The target was a tRNA-splicing endonuclease subunit Sen15 domain-containing protein from Saccharomycetaceae. Its modelled binding site spanned several β-strands, an adjacent helical stretch and the loops beside them. The binder was a 124-residue nanobody (VHH).

Target sequence: MPIDGDAGSIVTLVRNNLAHYQLWADVVISDRTMAWRDQTLCLITGRPTQKLSHDDEDEIATEYVLPVEMSQYKGGYVTLECLDKVFDQLCPTTAKRLTLAIVNDDGTVAFYFVYKGLHKPKRN

Starting nanobody sequence: QVQLVESGGGLVQAGGSLRLSCAASGRTFSVNSMGWFRRAPGKEREFVATILLGGGLTFYTDSVKGRFTISRDHAKNTVSLQMNSLRPEDTAVYYCAALRAGGIRFFDDDYSYWGQGTRVTVSA

Modelled complex:
């Protein structure tokens, strides 16, 4: 299954954005994939040039980016279950978050952190 | 400090609709998103839906996808949850919550401000 399409071009668009506009290092489209509904998902990984959040550690860690078309998002494609499975299948267990990259119709990209807190102990 | 007041709860037959509203007041400039959680009898409070105030991006738990719609009236500092095709398992106290922290988060421990809750009962 190709990395999604016009799907397929949004993965390339986000990869190029991270590498050439955001100037991240080691930007790679991961070979690992996950089936979700009728499509195959994959992540882009890379290292930003500086901390992305004030609360981050001083050392720059690899970030995990999920590209999504705005139309897929509006169609209900990205749910809690989807994100939970992406963390379980496409991220290392040490990843604390992923970055959702939403590609608009005009090709602009909006980035949002999604935090992996789903296994936090409910009682303590 | 932000104060949240819910309204719109009640008793409805399965298949029916209900609209919850949450009015926010106080220092709302510090809020990054607002959302709804629910607590069914004997269960822990669970995430239902959230909306990012800076862009209107929404996320839903899987069991309500396609049935519930979260929306915001920016001029009135009001967030609403339109609940359609209600089922008995939607019976719960629904809480409005406000998130001060950045990023998309699904745990109730991440949310800074809470309303008093409004009861929704869906009869078979």
């Amino acid at each position: 299954m190709p990395i999604d399409g016009d799907a397929g071009s949004i993965v390339t668009l986000v990869r190029n954005n991270l590498a050439h506009y955001q100037l991240w290092a080691d930007v790679v489209i991961s070979d690992r994939t996950m089936a979700w509904r009728d499509q195959t998902l994959c992540l882009i990984t890379g290292r930003p040039t500086q901390k992305l959040s004030h609360d981050d550690e001083d050392e720059i860690a690899t970030e995990y980016v999920l590209p999504v078309e705005m139309s897929q998002y509006k169609g209900g494609y990205v749910t809690l279950e989807c994100l939970d499975k992406v963390f379980d299948q496409l991220c290392p267990t040490t990843a604390k978050r992923l970055t959702l990259a939403i590609v608009n119709d005009d090709g602009t990209v909006a980035f949002y952190f999604v935090y992996k807190g789903l296994h936090k102990p409910k009682r303590n | 400090q932000v104060q949240l007041v819910e309204s719109g709860g009640g008793l409805v037959q399965a298949g029916g609709s209900l609209r919850l509203s949450c009015a926010a007041s106080g220092r709302t400039f510090s809020v990054n998103s607002m959302g709804w959680f629910r607590r069914a009898p004997g269960k822990e409070r669970e995430f239902v839906a959230t909306i990012l105030l800076g862009g209107g991006l929404t996320f839903y738990t899987d069991s309500v996808k396609g049935r519930f719609t979260i929306s915001r009236d920016h001029a009135k500092n009001t967030v609403s949850l339109q609940m359609n095709s209600l089922r008995p398992e939607d019976t719960a106290v629904y809480y409005c919550a406000a998130l001060r922290a950045g990023g998309i988060r699904f745990f109730d421990d991440d949310y800074s401000y809470w309303g008093q809750g409004t009861r929704v009962t869906v009869s078979a």

All structures and effects on binding were computed, and none was tested by experiment. Residues were numbered sequentially along each chain, not by an antibody scheme. Each mutant was made from and compared with the best design up to that point, termed the parent.

The p.Ile104Val mutation in CDR3 was predicted to be detrimental. In the parent, Ile104 lay against target Tyr112 and Val114, while its backbone hydrogen-bonded to those of Phe113 and Tyr115 on the same strand. The mutant could not be placed reliably on the target. Valine is one carbon smaller and may have covered too little of the strand to support this pairing. Ile104 was retained.

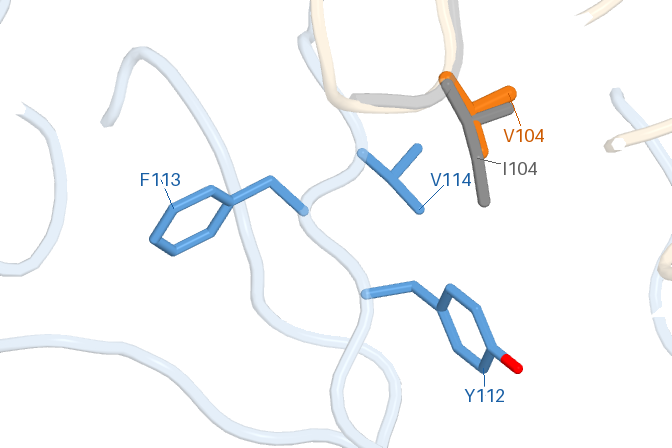
The p.Ile104Val site, with the old side chain in gray, the new one in orange, and target Tyr112, Phe113 and Val114 in blue. The close-ups each come from a single predicted structure, whose polar contacts are dashed; a bond that most other predictions lack is treated as absent in the text.

The p.Phe107Tyr mutation, also in CDR3, left predicted binding about as it was. Both rings rested on Gly117 in a target loop, and the added hydroxyl found no steady partner. Elsewhere, binder Lys65 gained a hydrogen bond to the backbone of target Gly76, with no evident benefit. The parent was unchanged.

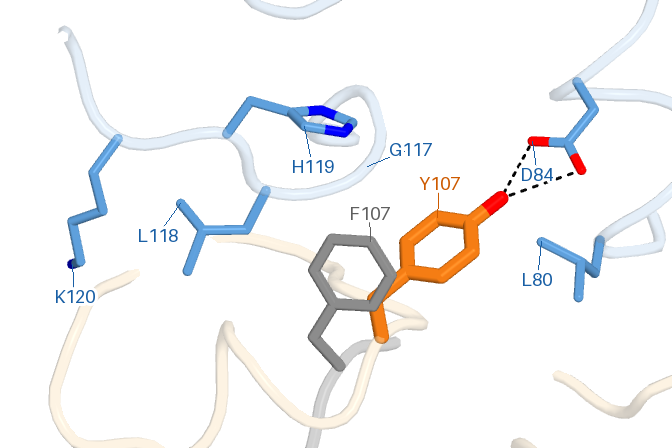
The p.Phe107Tyr site with target Leu80, Asp84 and Gly117 to Lys120.

Against the parent, p.Phe59Tyr in CDR2 was expected to lose heavily on binding. Phe59 had contacted Leu100 on a target strand, whereas the tyrosine mutant had no dependable binding mode. A hydroxyl is costly to bury without a hydrogen-bond partner, which could explain a poor fit on this nonpolar surface. The mutation was discarded.

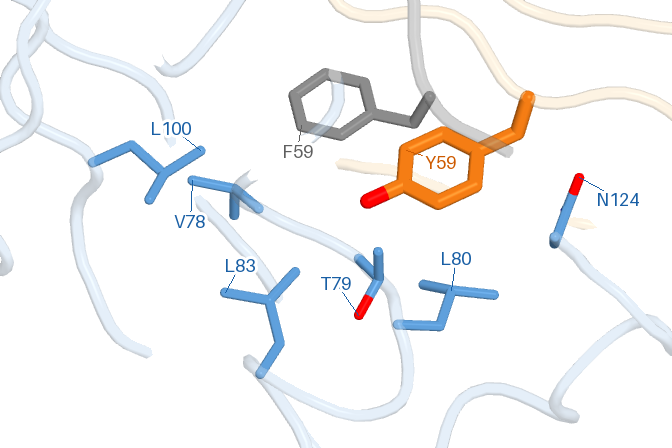
The p.Phe59Tyr site with target Val78, Thr79, Leu80, Leu83 and Leu100.

The computed verdict on p.Leu57Phe in CDR2 was that it was inconsequential. Leu57 touched target Tyr73, Ile102 and Tyr112, and the larger phenylalanine also reached Leu100. However, binder Phe59 shifted from target Leu100 to Leu80, and binder Asp62 lost its hydrogen bond to target Thr79. The extra bulk appeared to redistribute contacts without a net gain, and Leu57 was kept.

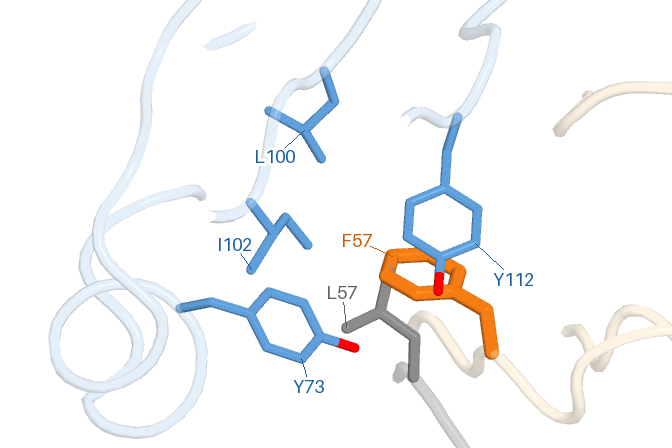
The p.Leu57Phe site with target Tyr73, Leu100, Ile102 and Tyr112.

The p.Arg105Lys mutation in CDR3 greatly weakened predicted binding. Arg105 had lain against target Tyr115, and no convincing complex emerged with lysine. Because both residues are positive, charge alone was apparently insufficient. The flat guanidinium group of arginine may suit an aromatic ring better than the compact amine of lysine does. Arg105 stayed.

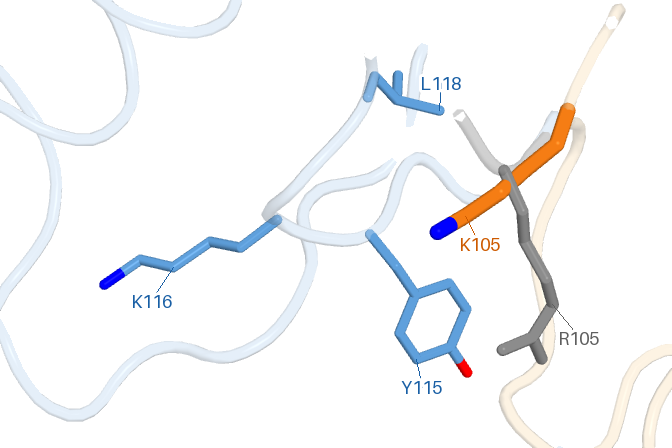
The p.Arg105Lys site with target Tyr115, Lys116 and Leu118.

Relative to the parent, p.Phe106Arg was predicted to bind far less well. In CDR3, Phe106 had bridged target Leu80 and Leu83 on the helix and Val114 on the strand. The mutant's position on the target was uncertain, plausibly because arginine brought a charge into this hydrophobic patch. It was not carried forward.

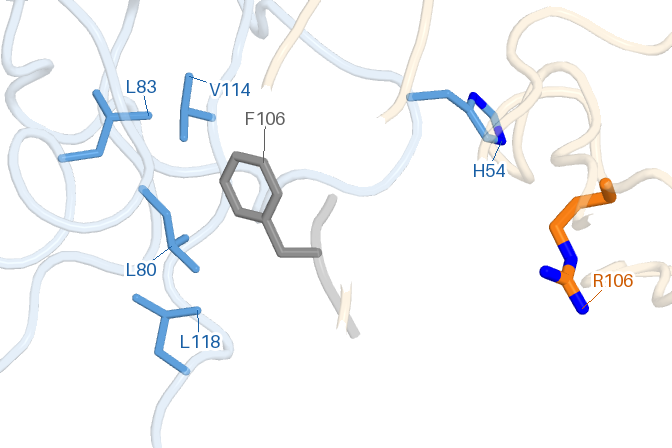
The p.Phe106Arg mutant laid onto the parent's pose, with target His54, Leu80, Leu83, Val114 and Leu118.

The CDR3 double mutant p.Phe106Ala with p.Asp109Glu was computed to be strongly detrimental. Alanine removed the ring that had met target Leu80, Leu83 and Val114, while Asp109 had made no consistent target contact. No reliable complex was obtained. Lost hydrophobic packing was the simpler explanation, but neither mutation was examined alone, and both were dropped.

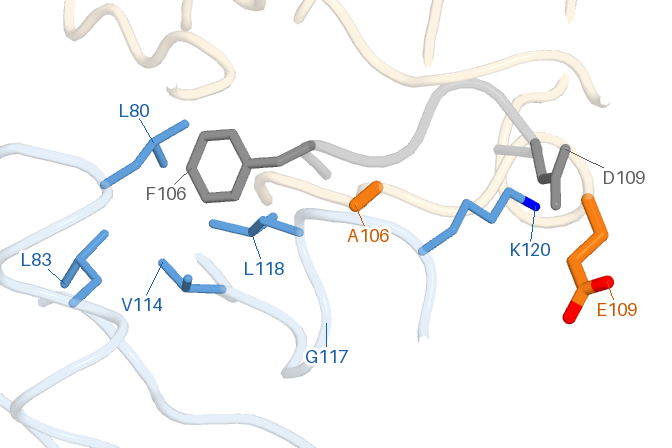
The p.Phe106Ala and p.Asp109Glu sites with target Leu80, Leu83, Val114, Gly117, Leu118 and Lys120.

The p.Gly55Pro mutation in CDR2 strengthened predicted binding. Gly55 had no stable contact with the target, whereas the proline ring sat against Tyr112. Binder Phe59 also gained contact with target Tyr73. Proline probably helped by presenting nonpolar surface to the aromatic ring, and it may also have stiffened the loop. This mutant became the parent.

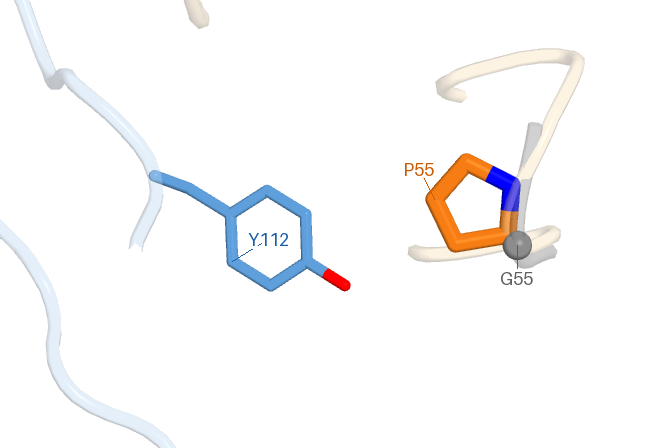
The p.Gly55Pro site with target Tyr112.

Against this new parent, p.Pro55Thr was expected to lose on binding. Threonine only grazed target Tyr112, where proline had made steady contact. Like glycine, it lacks a ring and leaves the backbone freer, which supported the view that proline's packing or rigidity mattered here. Pro55 was retained.

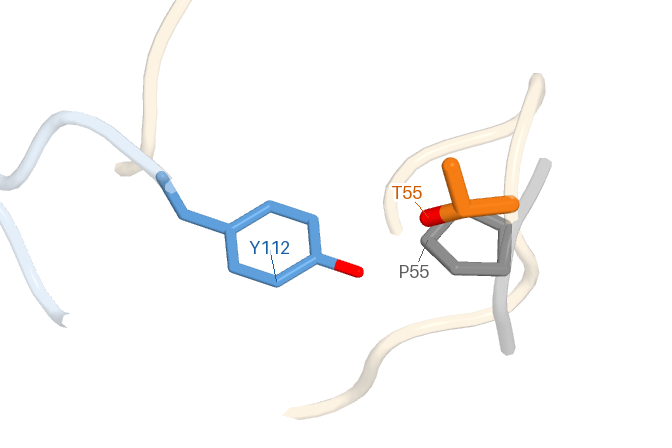
The p.Pro55Thr site with target Tyr112.

The p.Phe59Leu mutation was predicted to be highly beneficial. Phe59 in this parent contacted target Tyr73, Val78 and Leu100, while leucine kept Val78 and turned to Thr79 and Leu83. Binder Thr61 gained contact with target Leu80, although binder Thr58 lost a hydrogen bond to target Tyr73 and binder Phe106 parted from target Leu83. The smaller, branched side chain seemed to fit the target's loop-to-helix junction better than either aromatic residue. Leu59 was carried forward.

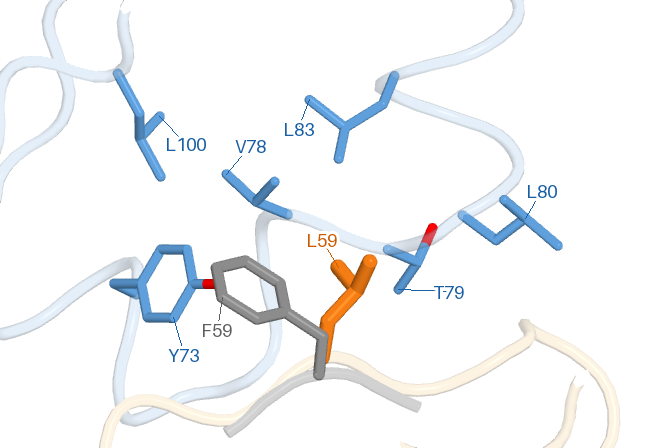
The p.Phe59Leu site with target Tyr73, Val78, Thr79, Leu80, Leu83 and Leu100.

Introduced into the Pro55/Leu59 parent, p.Phe107Tyr left modelled binding essentially unchanged. Here Phe107 touched target Gly117, Leu118 and Lys120, whereas tyrosine touched Lys116, Gly117 and His119 and hydrogen-bonded to Asp84. Binder Phe106 also regained target Leu83. The new bond may only have repaid the cost of stripping water from the polar groups. The mutation was not adopted at this step.

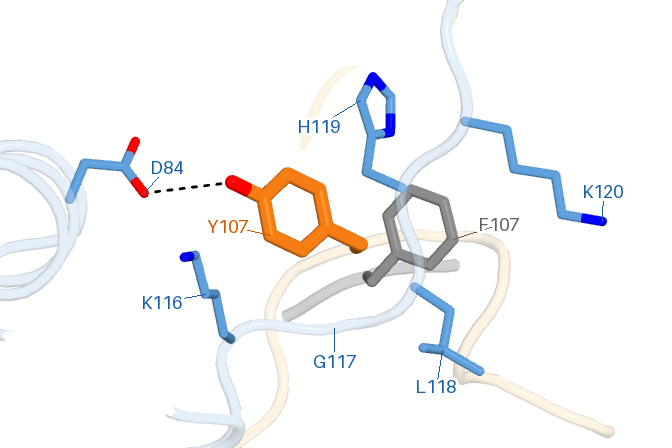
The p.Phe107Tyr site with target Asp84 and Lys116 to Lys120.

Compared with the parent, p.Gly103Trp in CDR3 fell far behind in predicted binding. Gly103 had only brushed target Phe113 and Tyr115, and the mutant settled into no trustworthy arrangement. Tryptophan may have crowded the strand where binder Ile104 paired with it, or disfavored a backbone shape open to glycine. Gly103 was kept.

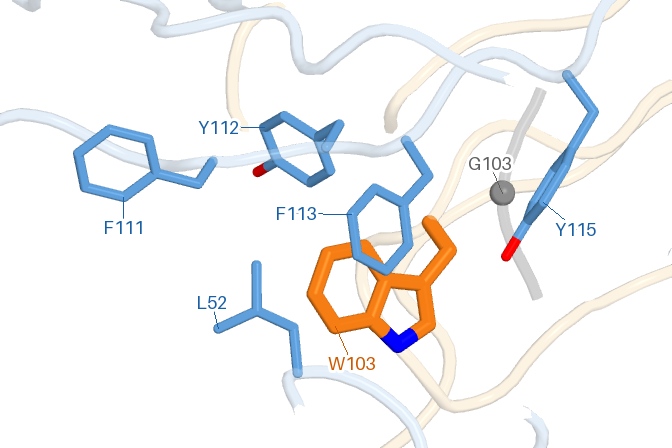
The p.Gly103Trp site with target Leu52, Phe111, Tyr112, Phe113 and Tyr115.

The combination of p.Thr58Pro in CDR2 and p.Phe107Tyr in CDR3 was computed to be beneficial. Pro58 preserved the backbone hydrogen bond to target Tyr73. Tyr107 stayed on target Gly117, exchanged Leu118 and Lys120 for Lys116, and hydrogen-bonded to Asp84. In the binder framework, Thr61 traded contact with target Leu80 for a hydrogen bond to Glu81. Binder Asp62 formed a salt bridge with target Arg37 and rearranged its hydrogen bonding to Glu81.

Because p.Phe107Tyr alone had been neutral in the same parent, the gain appeared to require Pro58, either by itself or together with Tyr107. The unchanged contact at position 58 did not explain it, although proline may have held CDR2 in a favorable shape. Both mutations entered the parent.

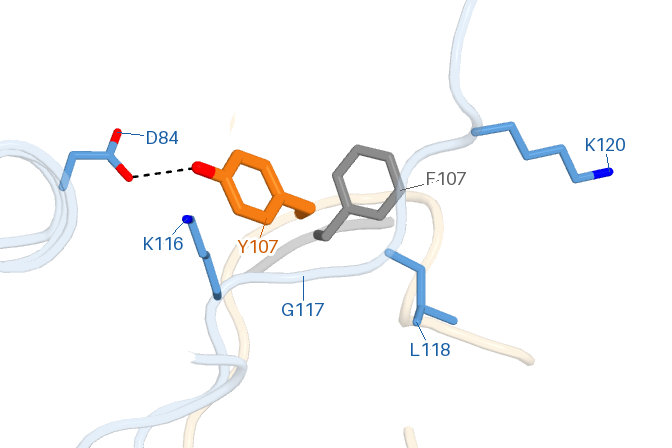
The p.Phe107Tyr site in the double mutant, with target Asp84, Lys116, Gly117, Leu118 and Lys120.

The p.Leu59Pro mutation sharply weakened predicted binding. Leu59 had fitted against target Val78, Thr79 and Leu83, and the proline mutant lacked a well-defined pose. Proline has less reach than leucine, and a second proline directly after Pro58 may have distorted the backbone. Leu59 remained.

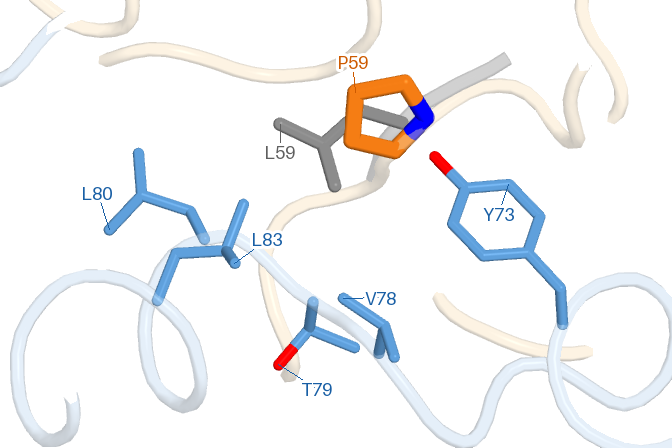
The p.Leu59Pro mutant laid onto the parent's pose, with target Tyr73, Val78, Thr79, Leu80 and Leu83.

Against the parent, p.Leu59Phe with p.Phe106Gly was expected to lose on binding by a wide margin. Leu59 had contacted target Val78, Thr79 and Leu83, and Phe106 had covered Leu80 and Leu83. The mutant could not be positioned with confidence. It restored a less favored residue at position 59 and removed the side chain at 106, so either change could have contributed. Neither was kept.

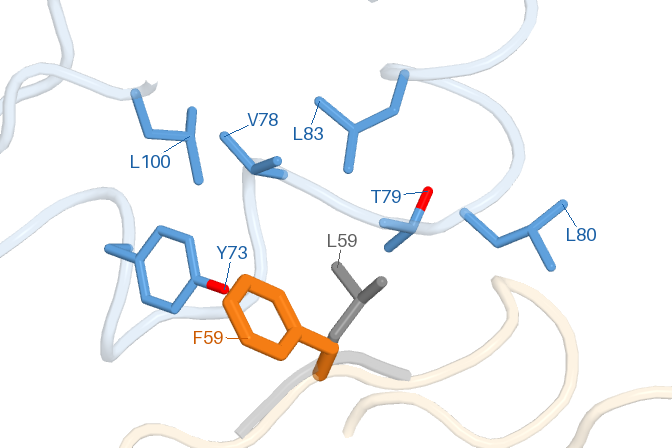
The p.Leu59Phe site in the double mutant, laid onto the parent's pose, with target Tyr73, Val78, Thr79, Leu80, Leu83 and Leu100.

The best design overall carried p.Gly55Pro, p.Thr58Pro, p.Phe59Leu and p.Phe107Tyr. It ranked far above the starting nanobody in predicted binding, and its interface was modelled with confidence.

Final nanobody sequence: QVQLVESGGGLVQAGGSLRLSCAASGRTFSVNSMGWFRRAPGKEREFVATILLGPGLPLYTDSVKGRFTISRDHAKNTVSLQMNSLRPEDTAVYYCAALRAGGIRFYDDDYSYWGQGTRVTVSA

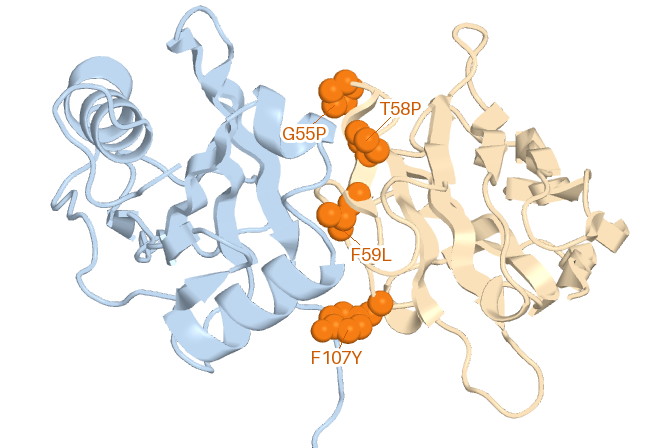
The final complex, with the target in pale blue, the binder in pale orange, and side chains that differ from the start as orange spheres.

Taken together, the predictions favored a binder with a closely fitted hydrophobic core, backbone pairing and polar contacts around them. In CDR2, this meant proline at 55 against target Tyr112, leucine or phenylalanine at 57 against Tyr73, Ile102 and Tyr112, and leucine at 59 against Val78, Thr79 and Leu83. Proline at 58 was favored in company with Tyr107, although phenylalanine and tyrosine at 107 otherwise performed alike. In CDR3, the preferred residues were glycine at 103, isoleucine at 104 along the target strand, arginine at 105 on target Tyr115 and phenylalanine at 106 on target Leu80 and Leu83. Binder framework residues Phe47, Tyr60, Thr61, Asp62 and Lys65 completed the modelled interface but were not varied.

The predictions argued against tyrosine or proline at 59, tryptophan's bulk at 103 and arginine's charge at 106, and, from double mutants only, against removing the ring at 106. They also disfavored valine at 104 and lysine at 105, which suggested that the target strand called for a specific side-chain shape as well as the appropriate hydrophobicity or charge.